Designing a minibinder against a small secreted protein from Thermomonospora

A lone tyrosine marks the site on our target, a small secreted protein from Thermomonospora, offering a hydrogen bond amid largely nonpolar helices. Our binder has 63 residues in two helices, and the first lies along this site. Every structure and binding outcome here is computed, and none is measured.

The target sequence: MRLRTTLGVLAIGGAMLTSTACLPGLTSSAEQKTACANMLRELQAIPSKVSQNLTNPTAAAQVYDDAAGTLRSEGQKAGGDVQTAAEKVANDLEDLGQTLRDAGNGNPSIPDTSKITSSGAELERACNN

The starting binder, our first lead: MSSARELLDEAIGAFIESVGSYYIEKNKDDPEALKAAKKVFEQFKKAFEESKKRRKEEEEKKQ

Design 1. With I12V, in the binder's first helix, the predicted grip on the target loosens. Isoleucine lies against the target's T113 and I116, whereas valine, one carbon smaller, reaches only I116. That extra carbon seems to help fill the interface.

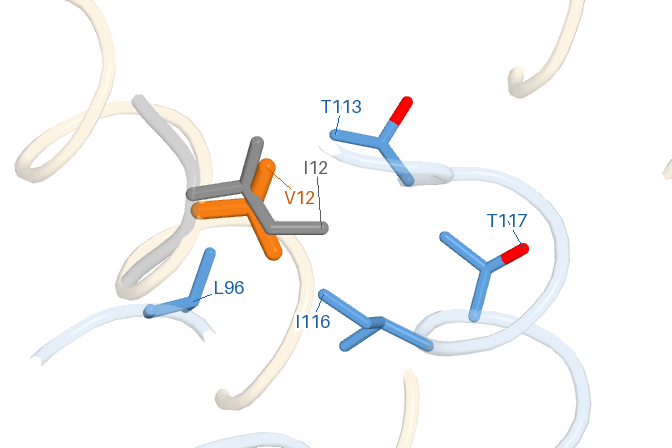
I12V beside target T113 and I116, with the old side chain gray, the new one orange and target residues blue. Throughout, dashed lines are the polar contacts of just the one model drawn; the discussion ignores those that don't recur across predictions.

Design 2. The A47V interface is likely equal to that of the current lead. Neither side chain makes lasting contact with the target from this spot on the second helix, and the alanine stays.

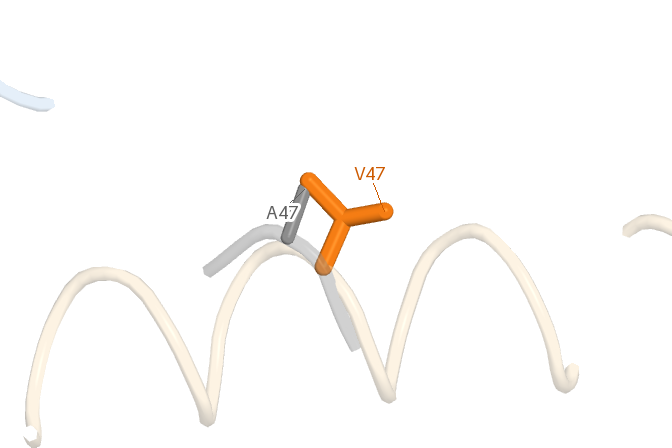
A47V, with no target residue near enough to draw.

Design 3. F15A probably impairs binding. The phenylalanine ring nestles among the target's L96, T99, L100 and P111, while its backbone hydrogen-bonds to that lone tyrosine, Y64. Alanine keeps the bond and touches Y64 but gives up the other contacts, presumably leaving a nonpolar pocket empty.

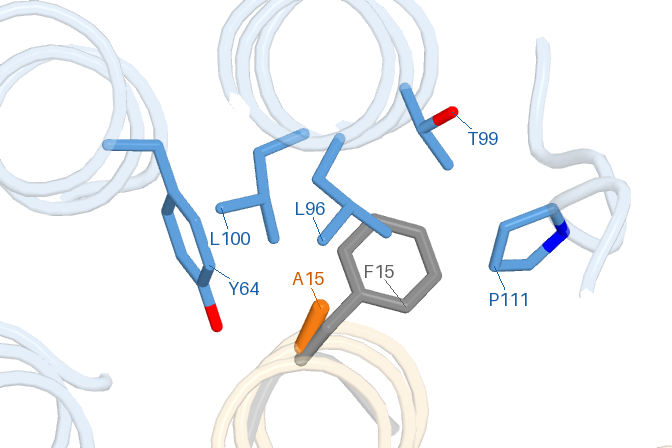
F15A among target Y64, L96, T99, L100 and P111.

Design 4. As a result of D9Y, predicted affinity decreases. The first-helix aspartate hydrogen-bonds to the target's T117, whereas tyrosine merely leans on it, and the binder's L8 loses touch with target L43. Bulk appears a poor substitute for this polar link.

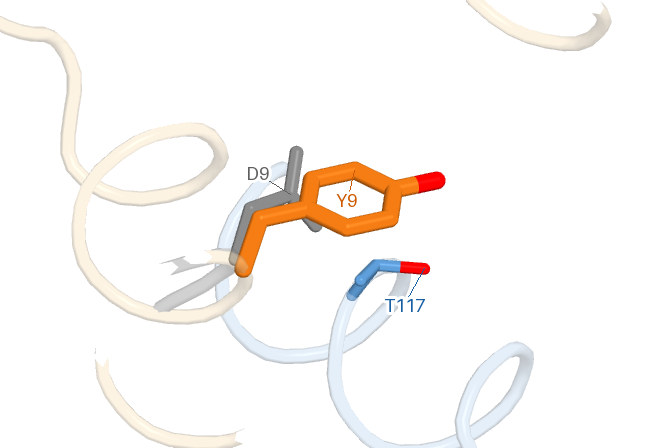
D9Y next to target T117.

Design 5. With M1I, the modelled grip neither tightens nor loosens. Methionine, at the tip of the binder's opening loop, rests on the target's L40 and R41, while isoleucine finds no stable partner. Those contacts look dispensable, though the lead keeps M1.

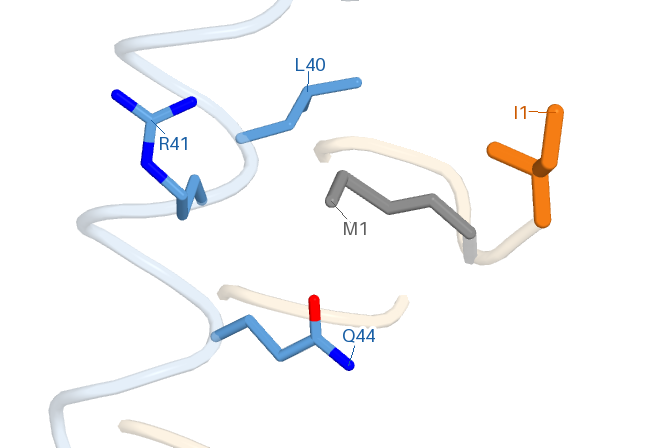
M1I near target L40, R41 and Q44.

Design 6. The F15T interface is likely worse than the current lead's. Threonine hydrogen-bonds to the target's Y64 and still touches its L96 and L100, but no longer reaches T99 or P111. Like alanine, it seems too small for the pocket.

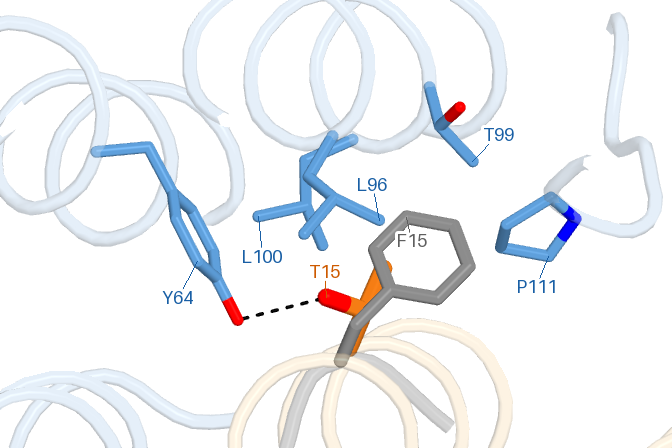
F15T among target Y64, L96, T99, L100 and P111.

Design 7. Together, A4K, V19T and Y22R probably impair binding severely. In the lead, A4 sits against target L123 and E124, V19 grazes target L100, and Y22 touches target P57 and hydrogen-bonds to the backbone of target G104. The variant cannot be placed reliably, so we have no new contacts to read. Long, charged side chains may suit these spots poorly, but we cannot single out one mutation.

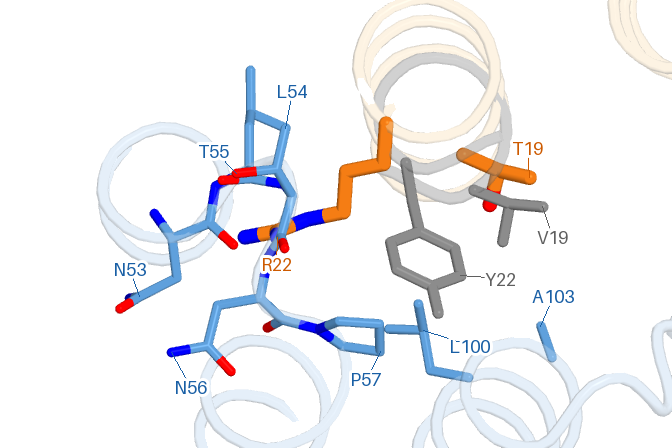
Y22R and V19T, laid onto the earlier design's pose, near target L54, P57, L100 and A103.

Design 8. As a result of S2M, computed affinity increases. In the opening loop, serine and methionine alike only brush the target's L40, so the contacts do not explain the gain. This becomes the current lead.

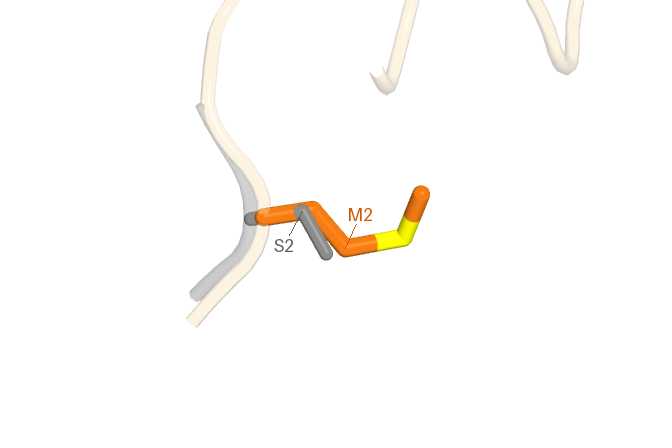
S2M, with no target residue close enough to show.

Design 9. With R5Q, the predicted grip tightens. Like arginine, glutamine lies against the target's T117 and A121 from early in the first helix, but it adds a hydrogen bond to the T117 backbone. Meanwhile, target E124 trades its bond with binder S3 for one with the backbone of binder A4. The shorter, neutral side chain may help this end settle, and we carry it forward.

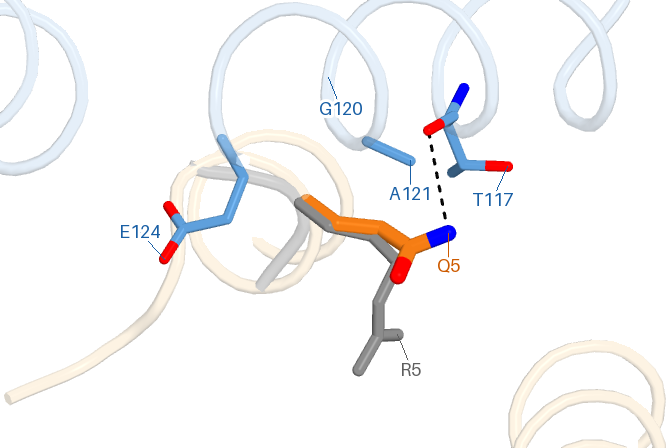
R5Q beside target T117, G120, A121 and E124.

Design 10. The A4V interface is likely far worse than the current lead's. Alanine tucks against the target's L123 and E124, and valine keeps both while adding target L40 and G120. More contact need not mean a better fit: a branched side chain may crowd the helices where they approach closely.

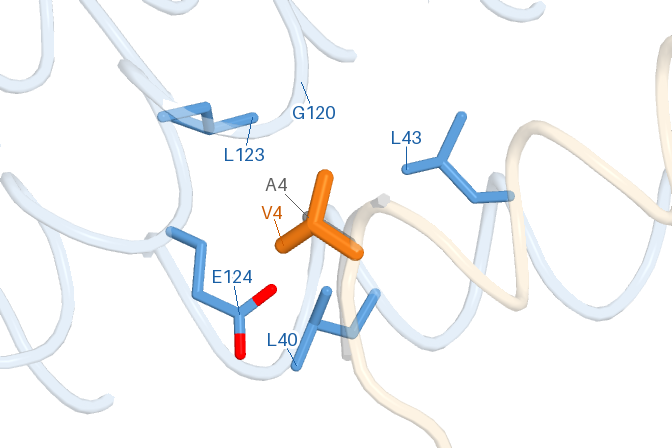
A4V among target L40, G120, L123 and E124.

Design 11. F15Y probably makes no difference to binding. The ring keeps its pocket contacts, and the new hydroxyl bonds to the backbone of target S109. Perhaps that bond only repays the cost of stripping water from the hydroxyl. We keep phenylalanine.

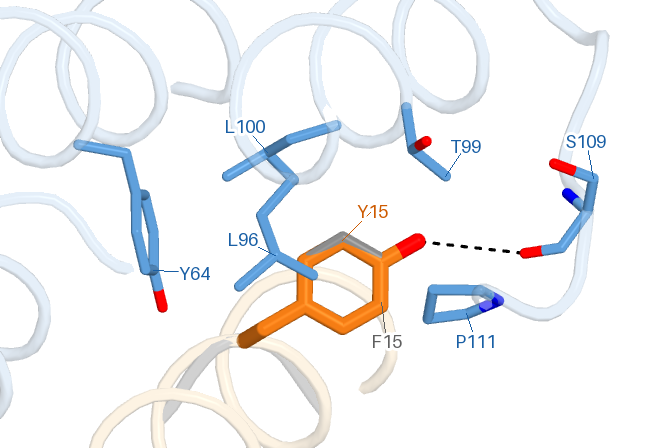
F15Y with target Y64, L96, L100, S109 and P111.

Design 12. As a result of I12V, V19I and F44R, expected affinity decreases. V12 loses the target's I116, I19 keeps valine's contacts with target L100 and A103, and R44, on the second helix, holds target I110 but lets go of P111. I12V was unfavorable alone, so it plausibly contributes here.

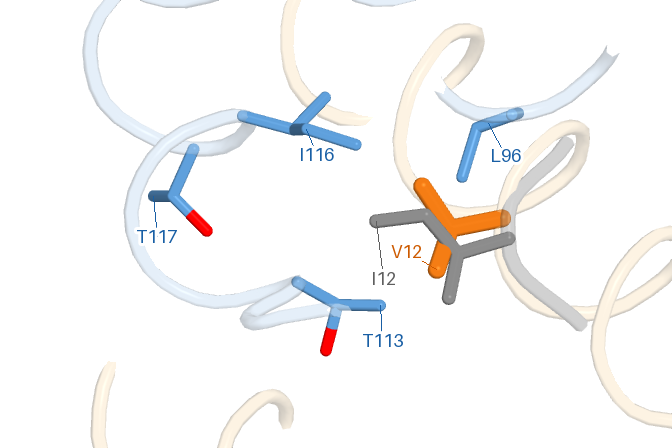
I12V near target L96, T113, I116 and T117.

Design 13. With S18A, V40A and F44R, the modelled grip tightens. A18 touches the target's L100 as serine did, position 40 has no lasting contact before or after, and R44 only skims target S109 and I110, where phenylalanine rested on I110 and P111. Alanine favors a helix and suits a leucine neighbor, which may help at position 18, but the credit belongs to the group. All three enter the current lead.

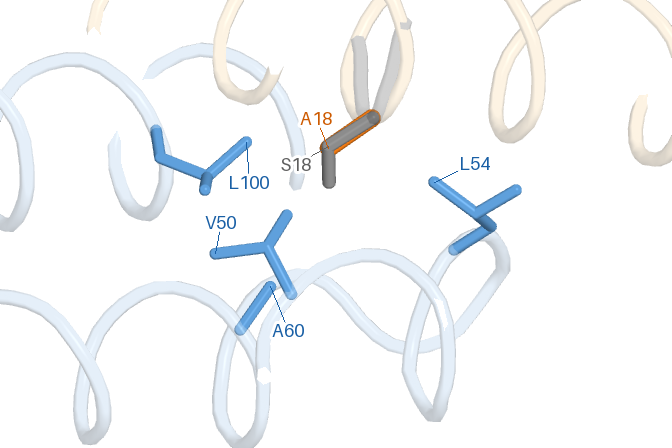
S18A among target V50, L54, A60 and L100.

Design 14. A4V, now on this new background, gives an interface likely far worse than the current lead's. Valine again adds the target's L40 and G120, and this time its backbone bond to target E124 disappears. Crowding remains a reasonable reading.

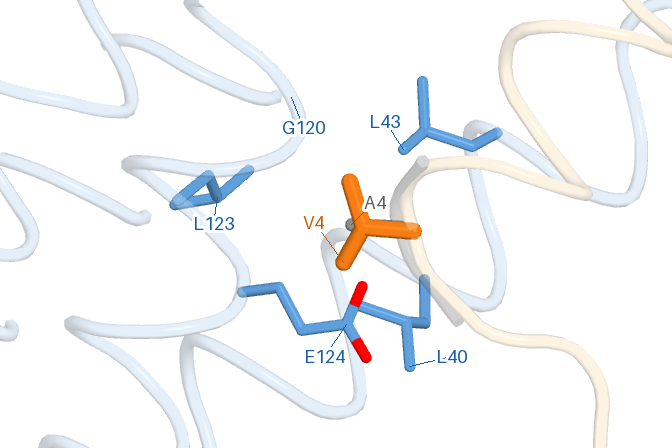
A4V beside target L40, G120, L123 and E124.

Design 15. Q5N probably leaves binding unchanged. The shorter amide keeps the target's A121 and exchanges target T117 for G120, apparently an even trade. Glutamine stays.

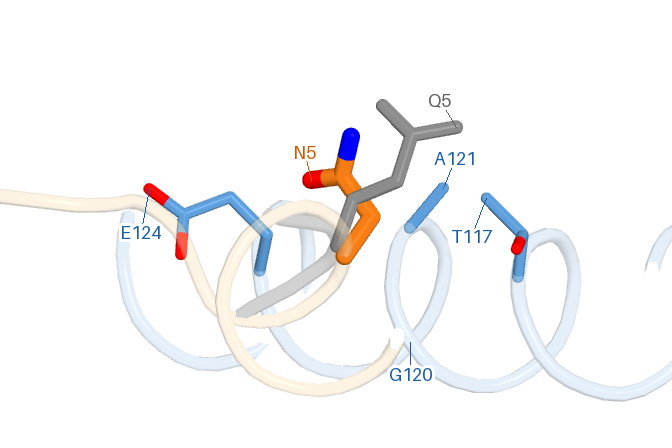
Q5N near target T117, G120 and A121.

Design 16. As a result of I12V, alone on the current lead, predicted affinity decreases. This time valine retains both of isoleucine's target partners, T113 and I116, so the contacts offer no explanation. It may simply fit them less snugly.

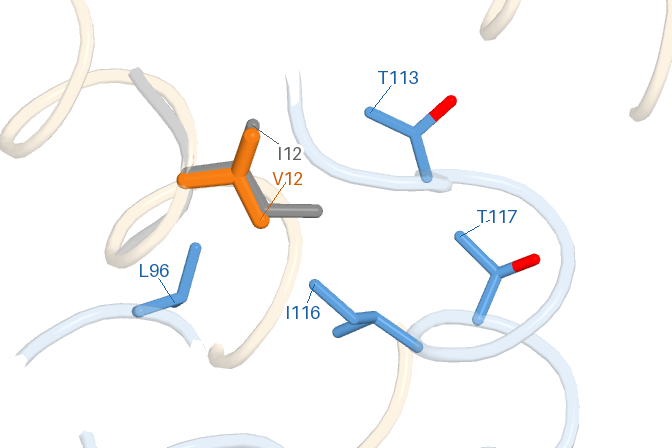
I12V alongside target T113 and I116.

Design 17. With A18I, Y22H and Y23Q, the computed grip loosens sharply. I18 reaches beyond the target's L100 to its V50 and L54. H22 hydrogen-bonds to the backbone of target A103 instead of G104, while Q23 keeps target P108 but loses tyrosine's bond and contact with A103. Added bulk at 18, the loss of the tyrosines, or both could be responsible.

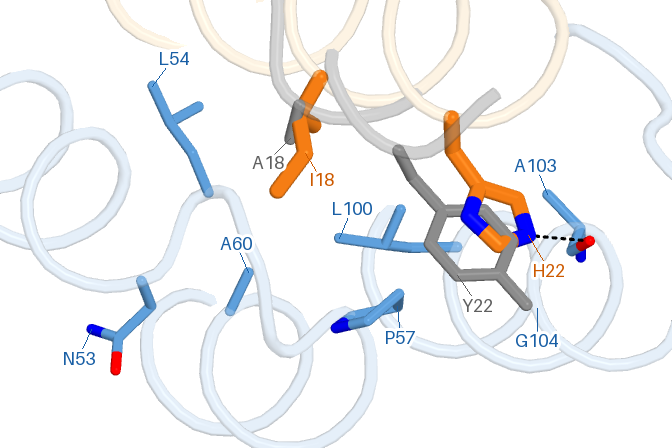
Y22H and A18I with target L54, P57, L100, A103 and G104.

Design 18. With L8M, F15I and Y23L, the interface is likely far worse than the current lead's. M8 swaps the target's I116 for L93. I15 loses target T99 and the backbone bond to target Y64, and L23 loses its hold on target A103. All three are nonpolar, which suggests that greasiness cannot replace shape and hydrogen bonding, though their effects are not separated.

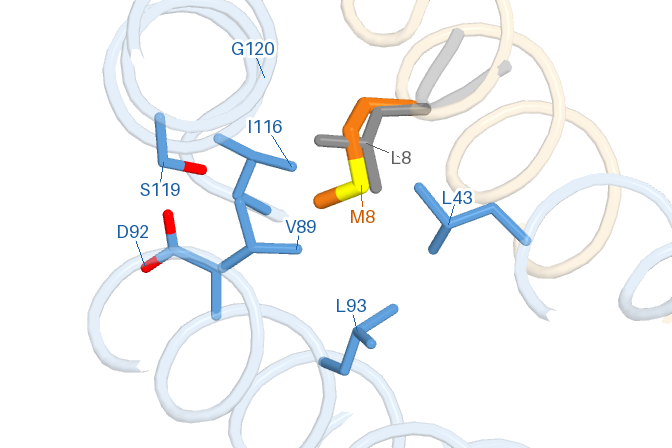
L8M among target L43, V89, L93, I116 and G120.

Design 19. A4L, I12S and F15Y together probably impair binding greatly. Leucine adds the target's L40 and C127 to alanine's contacts, serine loses target I116, and tyrosine stays in the pocket with a new bond to target T99. Since F15Y alone was neutral, suspicion falls on crowding at 4 and lost nonpolar contact at 12.

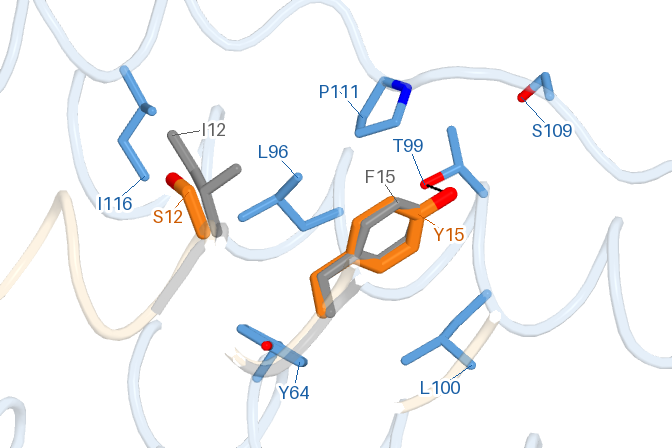
F15Y and I12S with target Y64, L96, T99, P111 and I116.

Our best design overall is therefore design 13, which carries S2M, R5Q, S18A, V40A and F44R and is predicted to bind far better than the starting binder.

Its sequence: MMSAQELLDEAIGAFIEAVGSYYIEKNKDDPEALKAAKKAFEQRKKAFEESKKRRKEEEEKKQ

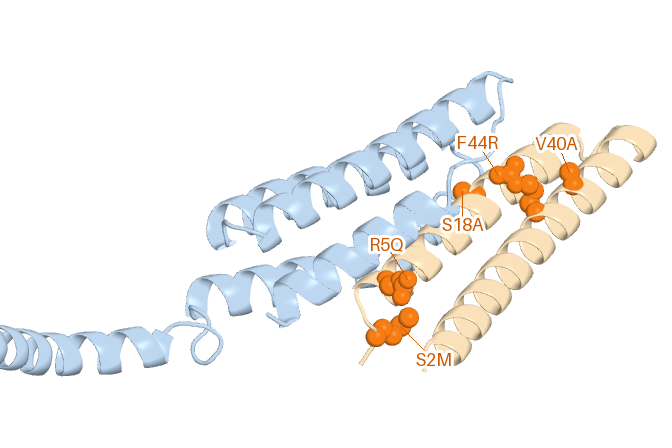
The final complex, with the target pale blue, the binder pale orange and side chains that differ from the start as orange spheres.

So what does this target want? The predictions favor one long helix whose L7, L8, A11, I12, A14 and F15 cover the nonpolar surface, with backbone bonds from positions 11 and 15 to the target's Y64. They favor an aromatic ring at 15, isoleucine at 12 and a small alanine at 4. Near the target's T117, they prefer aspartate to tyrosine at binder position 9 and a neutral amide to arginine at 5. Methionine at 2 is favored for reasons unclear. Alanines at 18 and 40, arginine at 44, and the tyrosines at 22 and 23 that bond to the target's backbone have support only from combined mutations.

The same predictions advise against enlarging position 4, trimming 12 or removing the ring at 15, and show no gain from the mutations tried at 1 and 47. Above all, they favor side chains sized to the space the target offers over those that merely add contacts.